User: The target is acyl carrier protein from Pseudomonadota.

Target sequence: MLRDLILDFLRQQPELDQQKLATPGVRMKELGLDSLGLVEMLFEVEDRYGFQIEEPMRYADMTLDEVVADLEKAVSARARGPAPEPGSGMADGRLPDASA

Starting nanobody, numbered sequentially: QVQLQESGGGLVQAGDSLRLSCTTSGSTDRFRLMGWFRQAPGEEREFGASISRSGSKMYADSVKGRFTISRDNAKNTVYLQMNSLKAEDTAVYYCAARDSLPRRDGPPSYYWGQGTQVTVSS

In silico complex, binder last:
Amino acid sequence: MLRDLILDFLRQQPELDQQKLATPGVRMKELGLDSLGLVEMLFEVEDRYGFQIEEPMRYADMTLDEVVADLEKAVSARARGPAPEPGSGMADGRLPDASA
Amino acid sequence: QVQLQESGGGLVQAGDSLRLSCTTSGSTDRFRLMGWFRQAPGEEREFGASISRSGSKMYADSVKGRFTISRDNAKNTVYLQMNSLKAEDTAVYYCAARDSLPRRDGPPSYYWGQGTQVTVSS
Repeated sequence: MLRDLILDFLRQQPELDQQKLATPGVRMKELGLDSLGLVEMLFEVEDRYGFQIEEPMRYADMTLDEVVADLEKAVSARARGPAPEPGSGMADGRLPDASA
Repeated sequence: QVQLQESGGGLVQAGDSLRLSCTTSGSTDRFRLMGWFRQAPGEEREFGASISRSGSKMYADSVKGRFTISRDNAKNTVYLQMNSLKAEDTAVYYCAARDSLPRRDGPPSYYWGQGTQVTVSS
């Protein structure tokens, strides 16, 4: 789900090396994703999951797997901690935006 | 074809505030995002703040809580309100925009302004 959102974004970026996207261990910056593209990707995640991403530039040095793992951790922490938006978990109640 | 023009830079004391403006030659709602980047002498250009077309905002940790990005579509302008300025905020500040043509195979266009100098004396 989160991985799919990120992959869909990356596949739509014409400046990225799409063959490197299939290669394990390639970092976001090595794909050709500049800081504007990275911020745009992170906005897509923020919009879907309703939380604020801290230190956005650190993701440039991460692989896709590391980005997904870190963002999934942040999503899980939101489900346990902050007051989630009411009703936002209607379609899939397992996700961190399930309201209390 | 799109032009971005920054203004509002200057020399200030630590603790002061400044407001930067970035005016576009086209409508601001055409861009997927607009943002402010800065470059200190001898350093690479670094991310400061951005605002998406929907109004979502993102900040670098170094400025979060002190800087606020905002947009006025009627004036085709994006603002950076910089409060509690520090000597390490001294840099040339650049406005940047990414075009909203993302679902085509055509390349995305990035636009950069010429920059405005902000100098913070301690």

All structures and outcomes here come from computation, not measurement.

For the first trial, is the nanobody swap M58V something I'd regret ordering?

Reply: Probably; predicted binding gets worse. M58, in CDR2, lies against the target's V39, L42, F43, E46 and P56, while the variant has no dependable placement. Valine is likely too short to span that largely hydrophobic patch. The starting design remains the parent.

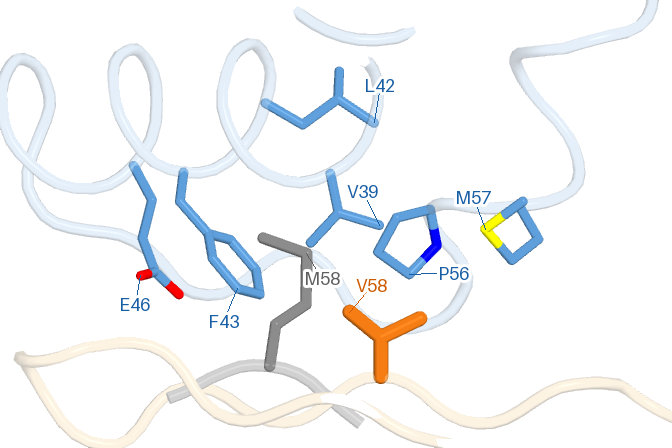
M58V near target V39, L42, F43 and P56, with the old side chain gray, the new one orange and target residues blue. Each close-up shows one of several predicted models, with close polar atoms joined by dashes; the text follows the consensus of the predictions, so the two can differ.

User: Does the S54T plus R103E variant lose affinity?

Reply: No, predicted affinity is about the same, so the parent stays. Neither S54 in CDR2 nor R103 in CDR3 holds a steady contact. T54 only grazes target D47, E103 gains nothing, and the nanobody's R32 loses its salt bridge to target E44.

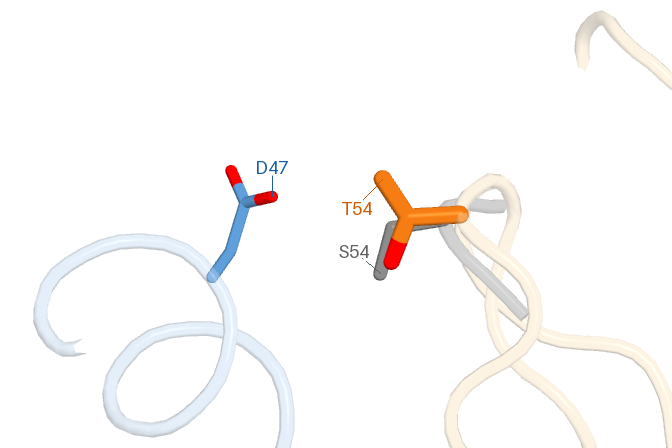
S54T beside target D47.

User: Can you tell me whether S50Q with P102R improves or worsens binding?

Reply: It worsens predicted binding greatly, leaving no credible complex. S50 in CDR2 brushes target V39 and F43, while P102 in CDR3 has no lasting contact. Glutamine may crowd the interface, or losing proline may loosen the loop.

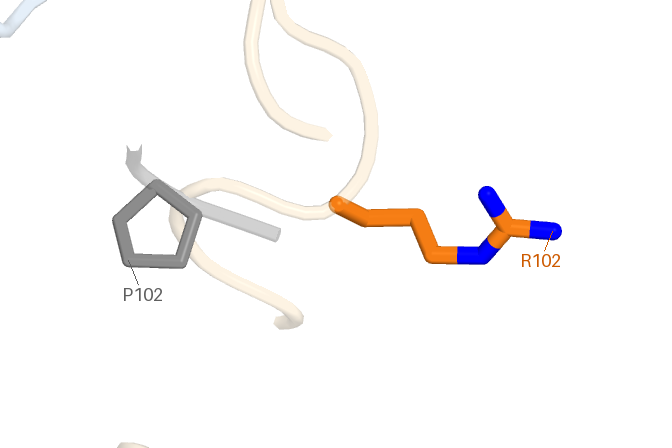
P102R, with no target residue close enough to draw.

User: Would ordering L33K with G106R give me a better binder?

Reply: No, a far worse one is predicted, with no reliable pose. L33 in CDR1 rests on target L36 and E40, whereas G106 in CDR3 has no steady partner. A charge beside L36 may be costly, though either swap could be responsible.

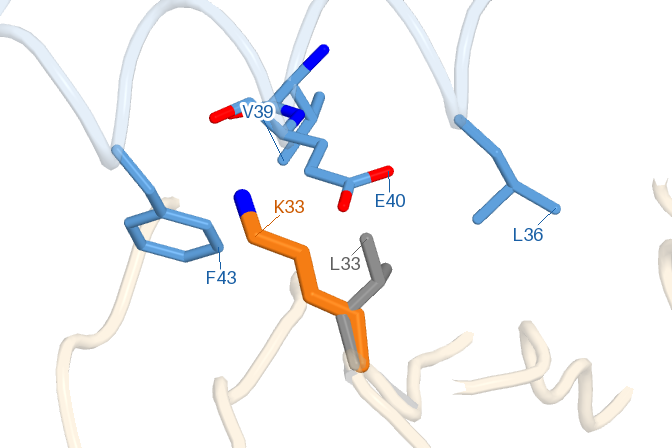
L33K near target L36, V39, E40 and F43.

User: Would I regret ordering R32Y with R98Y?

Reply: Probably; predicted binding falls sharply, and no convincing pose remains. R32 in CDR1 forms salt bridges with target E40 and E44. R98 in CDR3 pairs with target E15 and E40 and hydrogen-bonds to Q13. Tyrosines cannot supply the positive charge these acids seem to need.

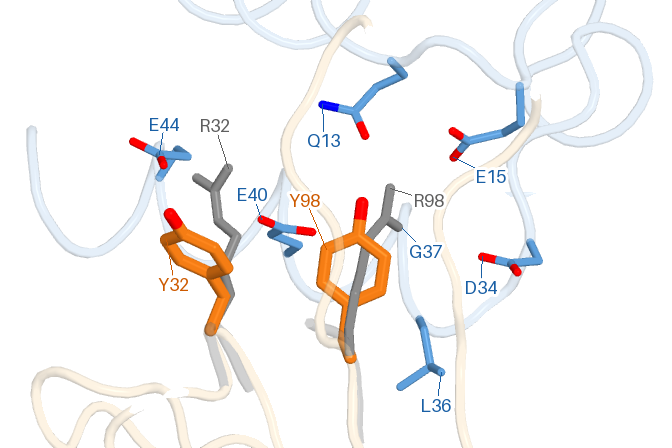
R32Y and R98Y near target Q13, E15, E40 and E44.

User: Does the S56R plus P107E variant lose affinity?

Reply: No, it gains predicted affinity and becomes the parent. In CDR2, S56 touches only target F43; R56 also lies along E46 and forms a salt bridge with D47. Position 107 in CDR3 has no steady contact either way, so arginine is the likelier contributor, though it isn't tested alone.

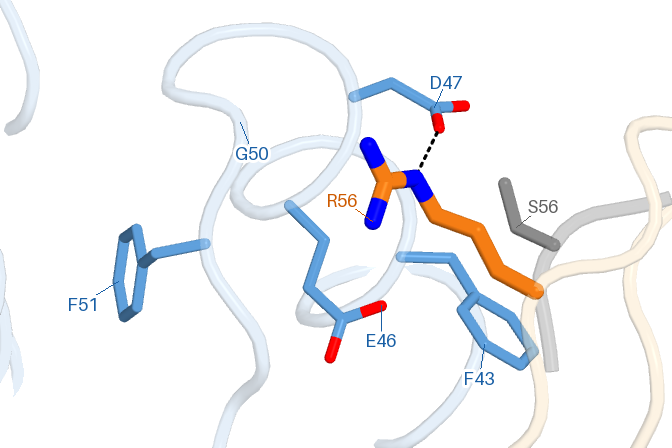
S56R beside target F43, E46 and D47.

User: Does S50R with Y110R improve or worsen binding?

Reply: It worsens it, in the prediction. R50 keeps target F43 and adds V39 and a salt bridge to E46. R110 in CDR3 keeps target L36 and pairs with E15 and D34. But the nanobody's R56 loses its D47 bridge, M58 loses L42, and R32 no longer rests against E40. The new charge pairs seem to cost established contacts.

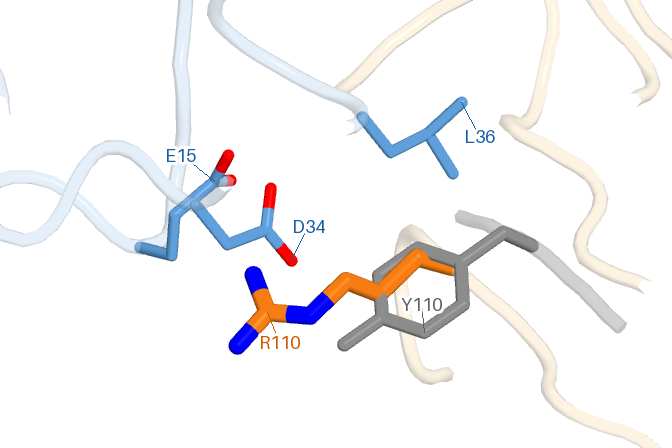
Y110R near target E15, D34 and L36.

User: Would ordering S50K with I51L give me a better binder?

Reply: No, the modelled binder is much worse and finds no trustworthy position. In the parent, S50 sits against target F43, and its CDR2 neighbor I51 just brushes it. Lysine may not fit there, though I51L could also disturb the loop.

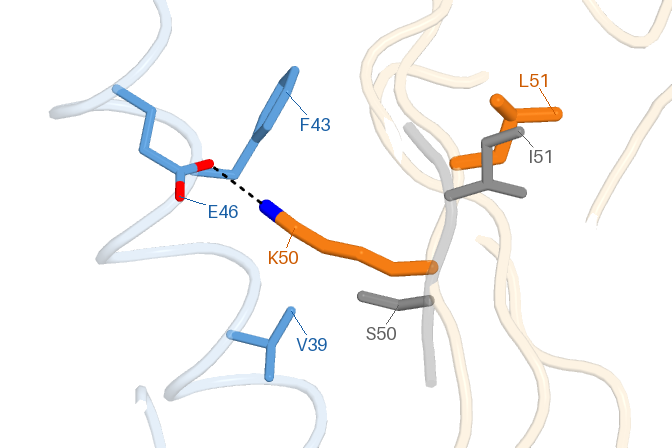
S50K and I51L near target V39, F43 and E46.

User: Is S52M with R103S something I'd regret ordering?

Reply: Probably; binding is expected to weaken. M52 in CDR2 meets target F43 just as serine does, and S103 gives up the contact R103 makes with target P14 in this parent. The nanobody's R56 gains a salt bridge to E46, so the contacts don't clearly explain the decline.

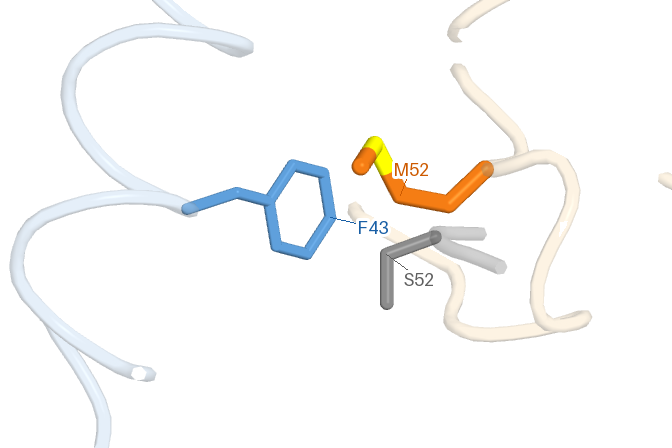
S52M beside target F43.

User: Does the L33F plus R56Y variant lose affinity?

Reply: No, computed affinity is roughly preserved, and the parent stays. F33 keeps leucine's target partners, L36, V39, E40 and F43. Y56 gives up the D47 bridge but spreads onto target G50, F51 and Q52. The pose shifts: the nanobody's K57 gains a backbone hydrogen bond to Q52, while R32 loses E40. Gains and losses appear to cancel.

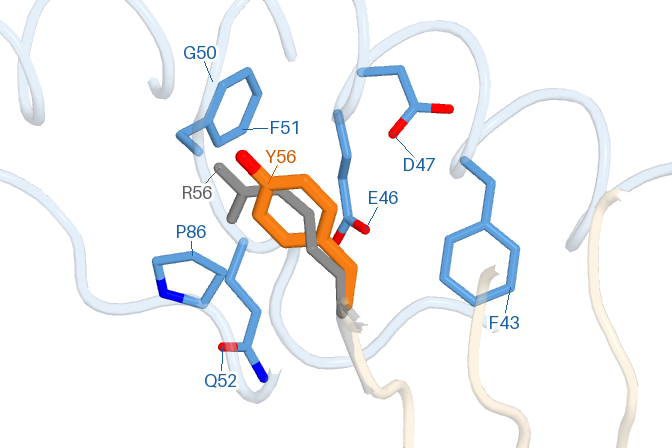
R56Y near target F43, E46, D47, G50, F51 and Q52.

User: Can you tell me whether R103Y alone improves or worsens binding?

Reply: Neither; the prediction looks neutral, so it isn't kept. Tyrosine leans on target P14 as arginine does, suggesting that this contact needs no charge.

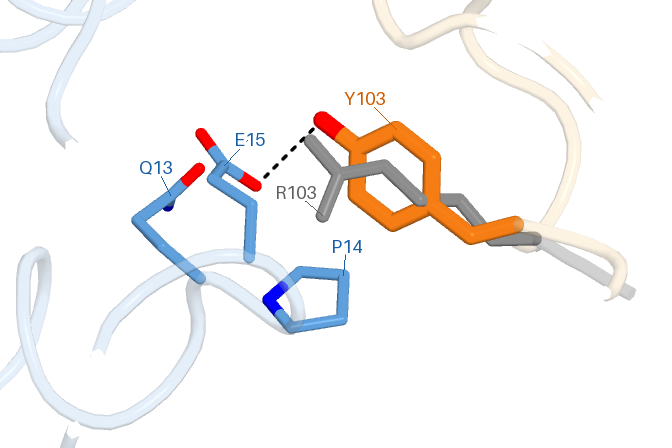
R103Y near target Q13, P14 and E15.

User: Would ordering S50E with R103Q give me a better binder?

Reply: No, predicted binding is far worse, with no believable docking. The parent's S50 touches target F43, and R103 touches P14. Since position 103 tolerates other swaps, I suspect glutamate, which brings bulk and negative charge toward an acidic helix.

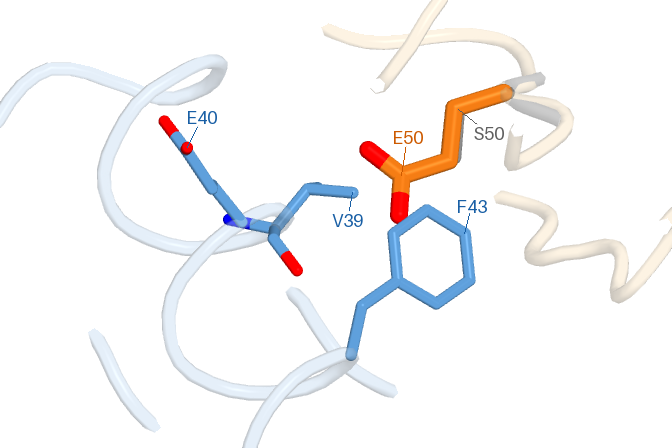
S50E near target V39, E40 and F43.

User: Would I regret ordering S50R with S54T?

Reply: Probably; predicted binding drops steeply, and the pose is uncertain. S54 only skims target D47, and threonine there appears in an earlier neutral trial. That points toward arginine crowding the spot where S50 meets target F43.

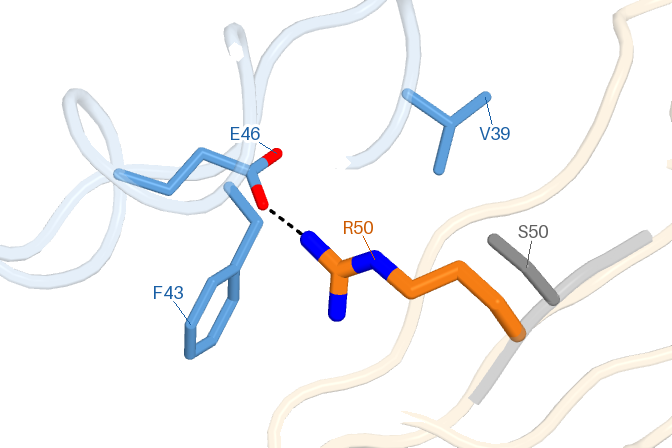
S50R near target V39, F43 and E46.

User: Does the L33R plus Y59L variant lose affinity?

Reply: Yes, a large loss is predicted, without a reliable complex. L33 covers target L36, V39, E40 and F43, while Y59 in CDR2 hardly reaches target P56. As with lysine, a charge at 33 may suit this mostly hydrophobic spot poorly, but Y59L isn't ruled out.

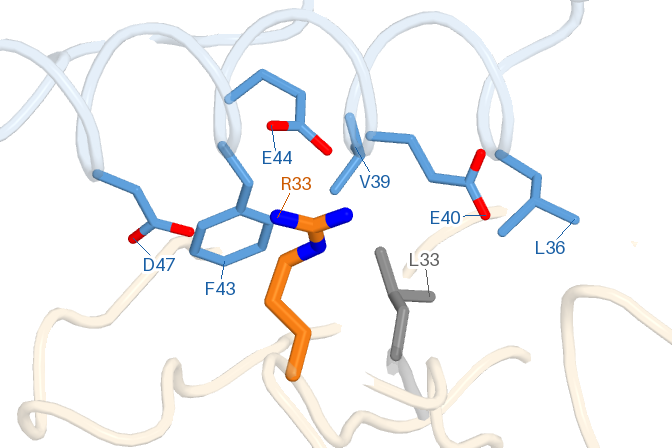
L33R near target L36, V39, E40 and F43.

User: Does L33V improve or worsen binding?

Reply: It improves predicted binding and joins the parent. V33 keeps target L36, E40 and F43 but lets go of V39. The nanobody's R98 gains a salt bridge to D34 and nestles against L36 rather than E40, Y110 leaves L36, and R56 adds a bridge to E46. The smaller hydrophobic residue may let these arginines settle better.

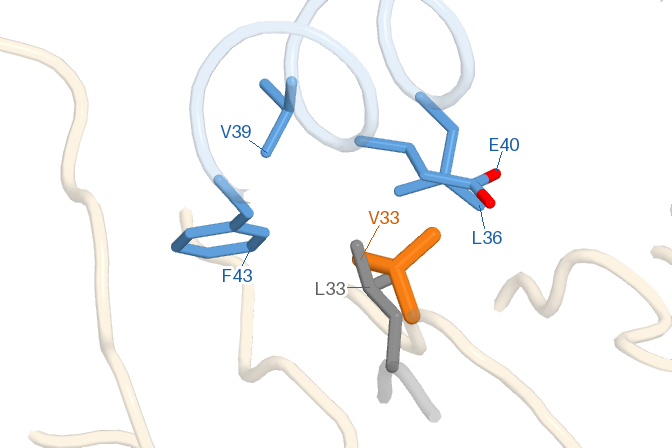
L33V near target L36, V39, E40 and F43.

User: Would ordering S50G with S52N give me a better binder?

Reply: Yes, the prediction is a better binder, which becomes the parent. Both serines contact target F43. G50 now only grazes it, while N52 keeps that contact and adds a hydrogen bond to target D47. The extra room, the new bond or both may help.

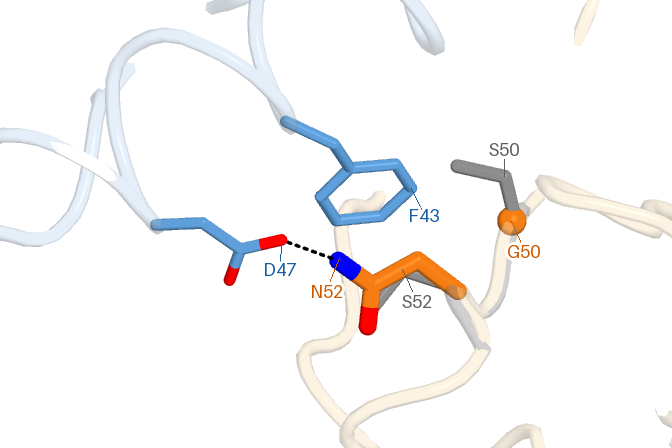
S50G and S52N near target F43 and D47.

User: Is R32K with R56S something I'd regret ordering?

Reply: Probably; predicted binding gets worse, so the parent stays. K32 preserves arginine's contact with target E40 and its bridge to E44. S56 keeps target F43 but loses E46 and the D47 bridge, and the nanobody's S54 loses its hydrogen bond to D47. That suggests R56S does the damage.

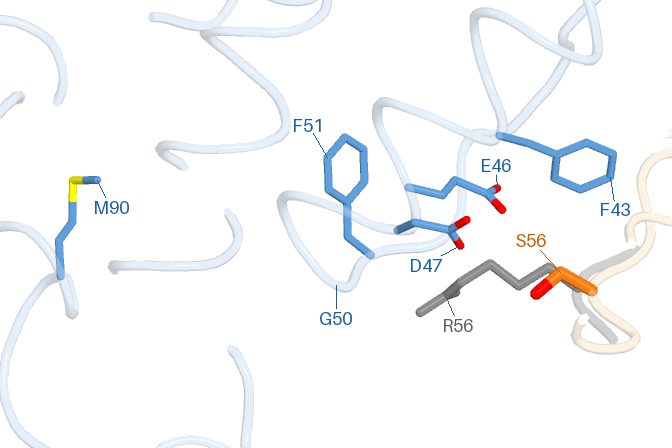
R56S near target F43, E46 and D47.

User: Which design is best overall?

Reply: The one carrying L33V, S50G, S52N, S56R and P107E. Its predicted binding is far better than the starting design's, with moderate confidence in the interface.

Final sequence: QVQLQESGGGLVQAGDSLRLSCTTSGSTDRFRVMGWFRQAPGEEREFGAGINRSGRKMYADSVKGRFTISRDNAKNTVYLQMNSLKAEDTAVYYCAARDSLPRRDGEPSYYWGQGTQVTVSS

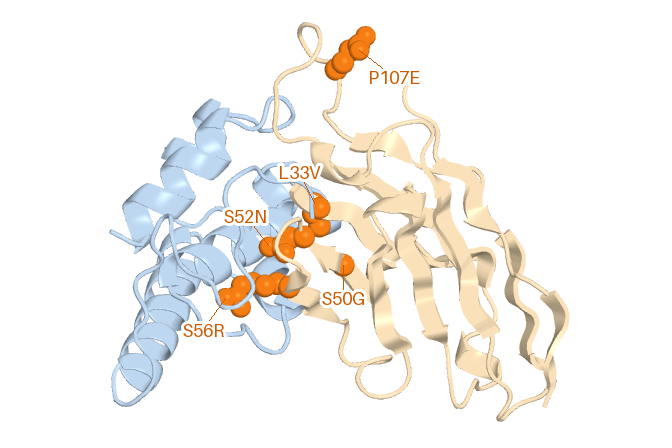
The final complex, with the target pale blue, the nanobody pale orange and the changed side chains as orange spheres.

User: What does this target want from a binder?

Reply: The predictions favor hydrophobic cover for the target's L36, V39, L42 and F43, ringed by partners for its acids. On the nanobody, that means a long M58, a compact V33, and framework F37 and F47 against target L36 and V39, respectively.

Around that core, they favor positive charge at nanobody 32 for target E44, and R98 for target E15, D34 and E40, with S100 also hydrogen-bonding to E40. Target D47 takes a salt bridge from R56 and hydrogen bonds from N52 and S54, although tyrosine at 56 holds level alongside L33F.

They disfavor shortening M58 to valine and replacing both R32 and R98 with tyrosine. Judging from paired swaps, they also disfavor long side chains at nanobody 50 and positive charge at 33. Extra salt bridges don't guarantee a predicted gain when existing contacts are lost.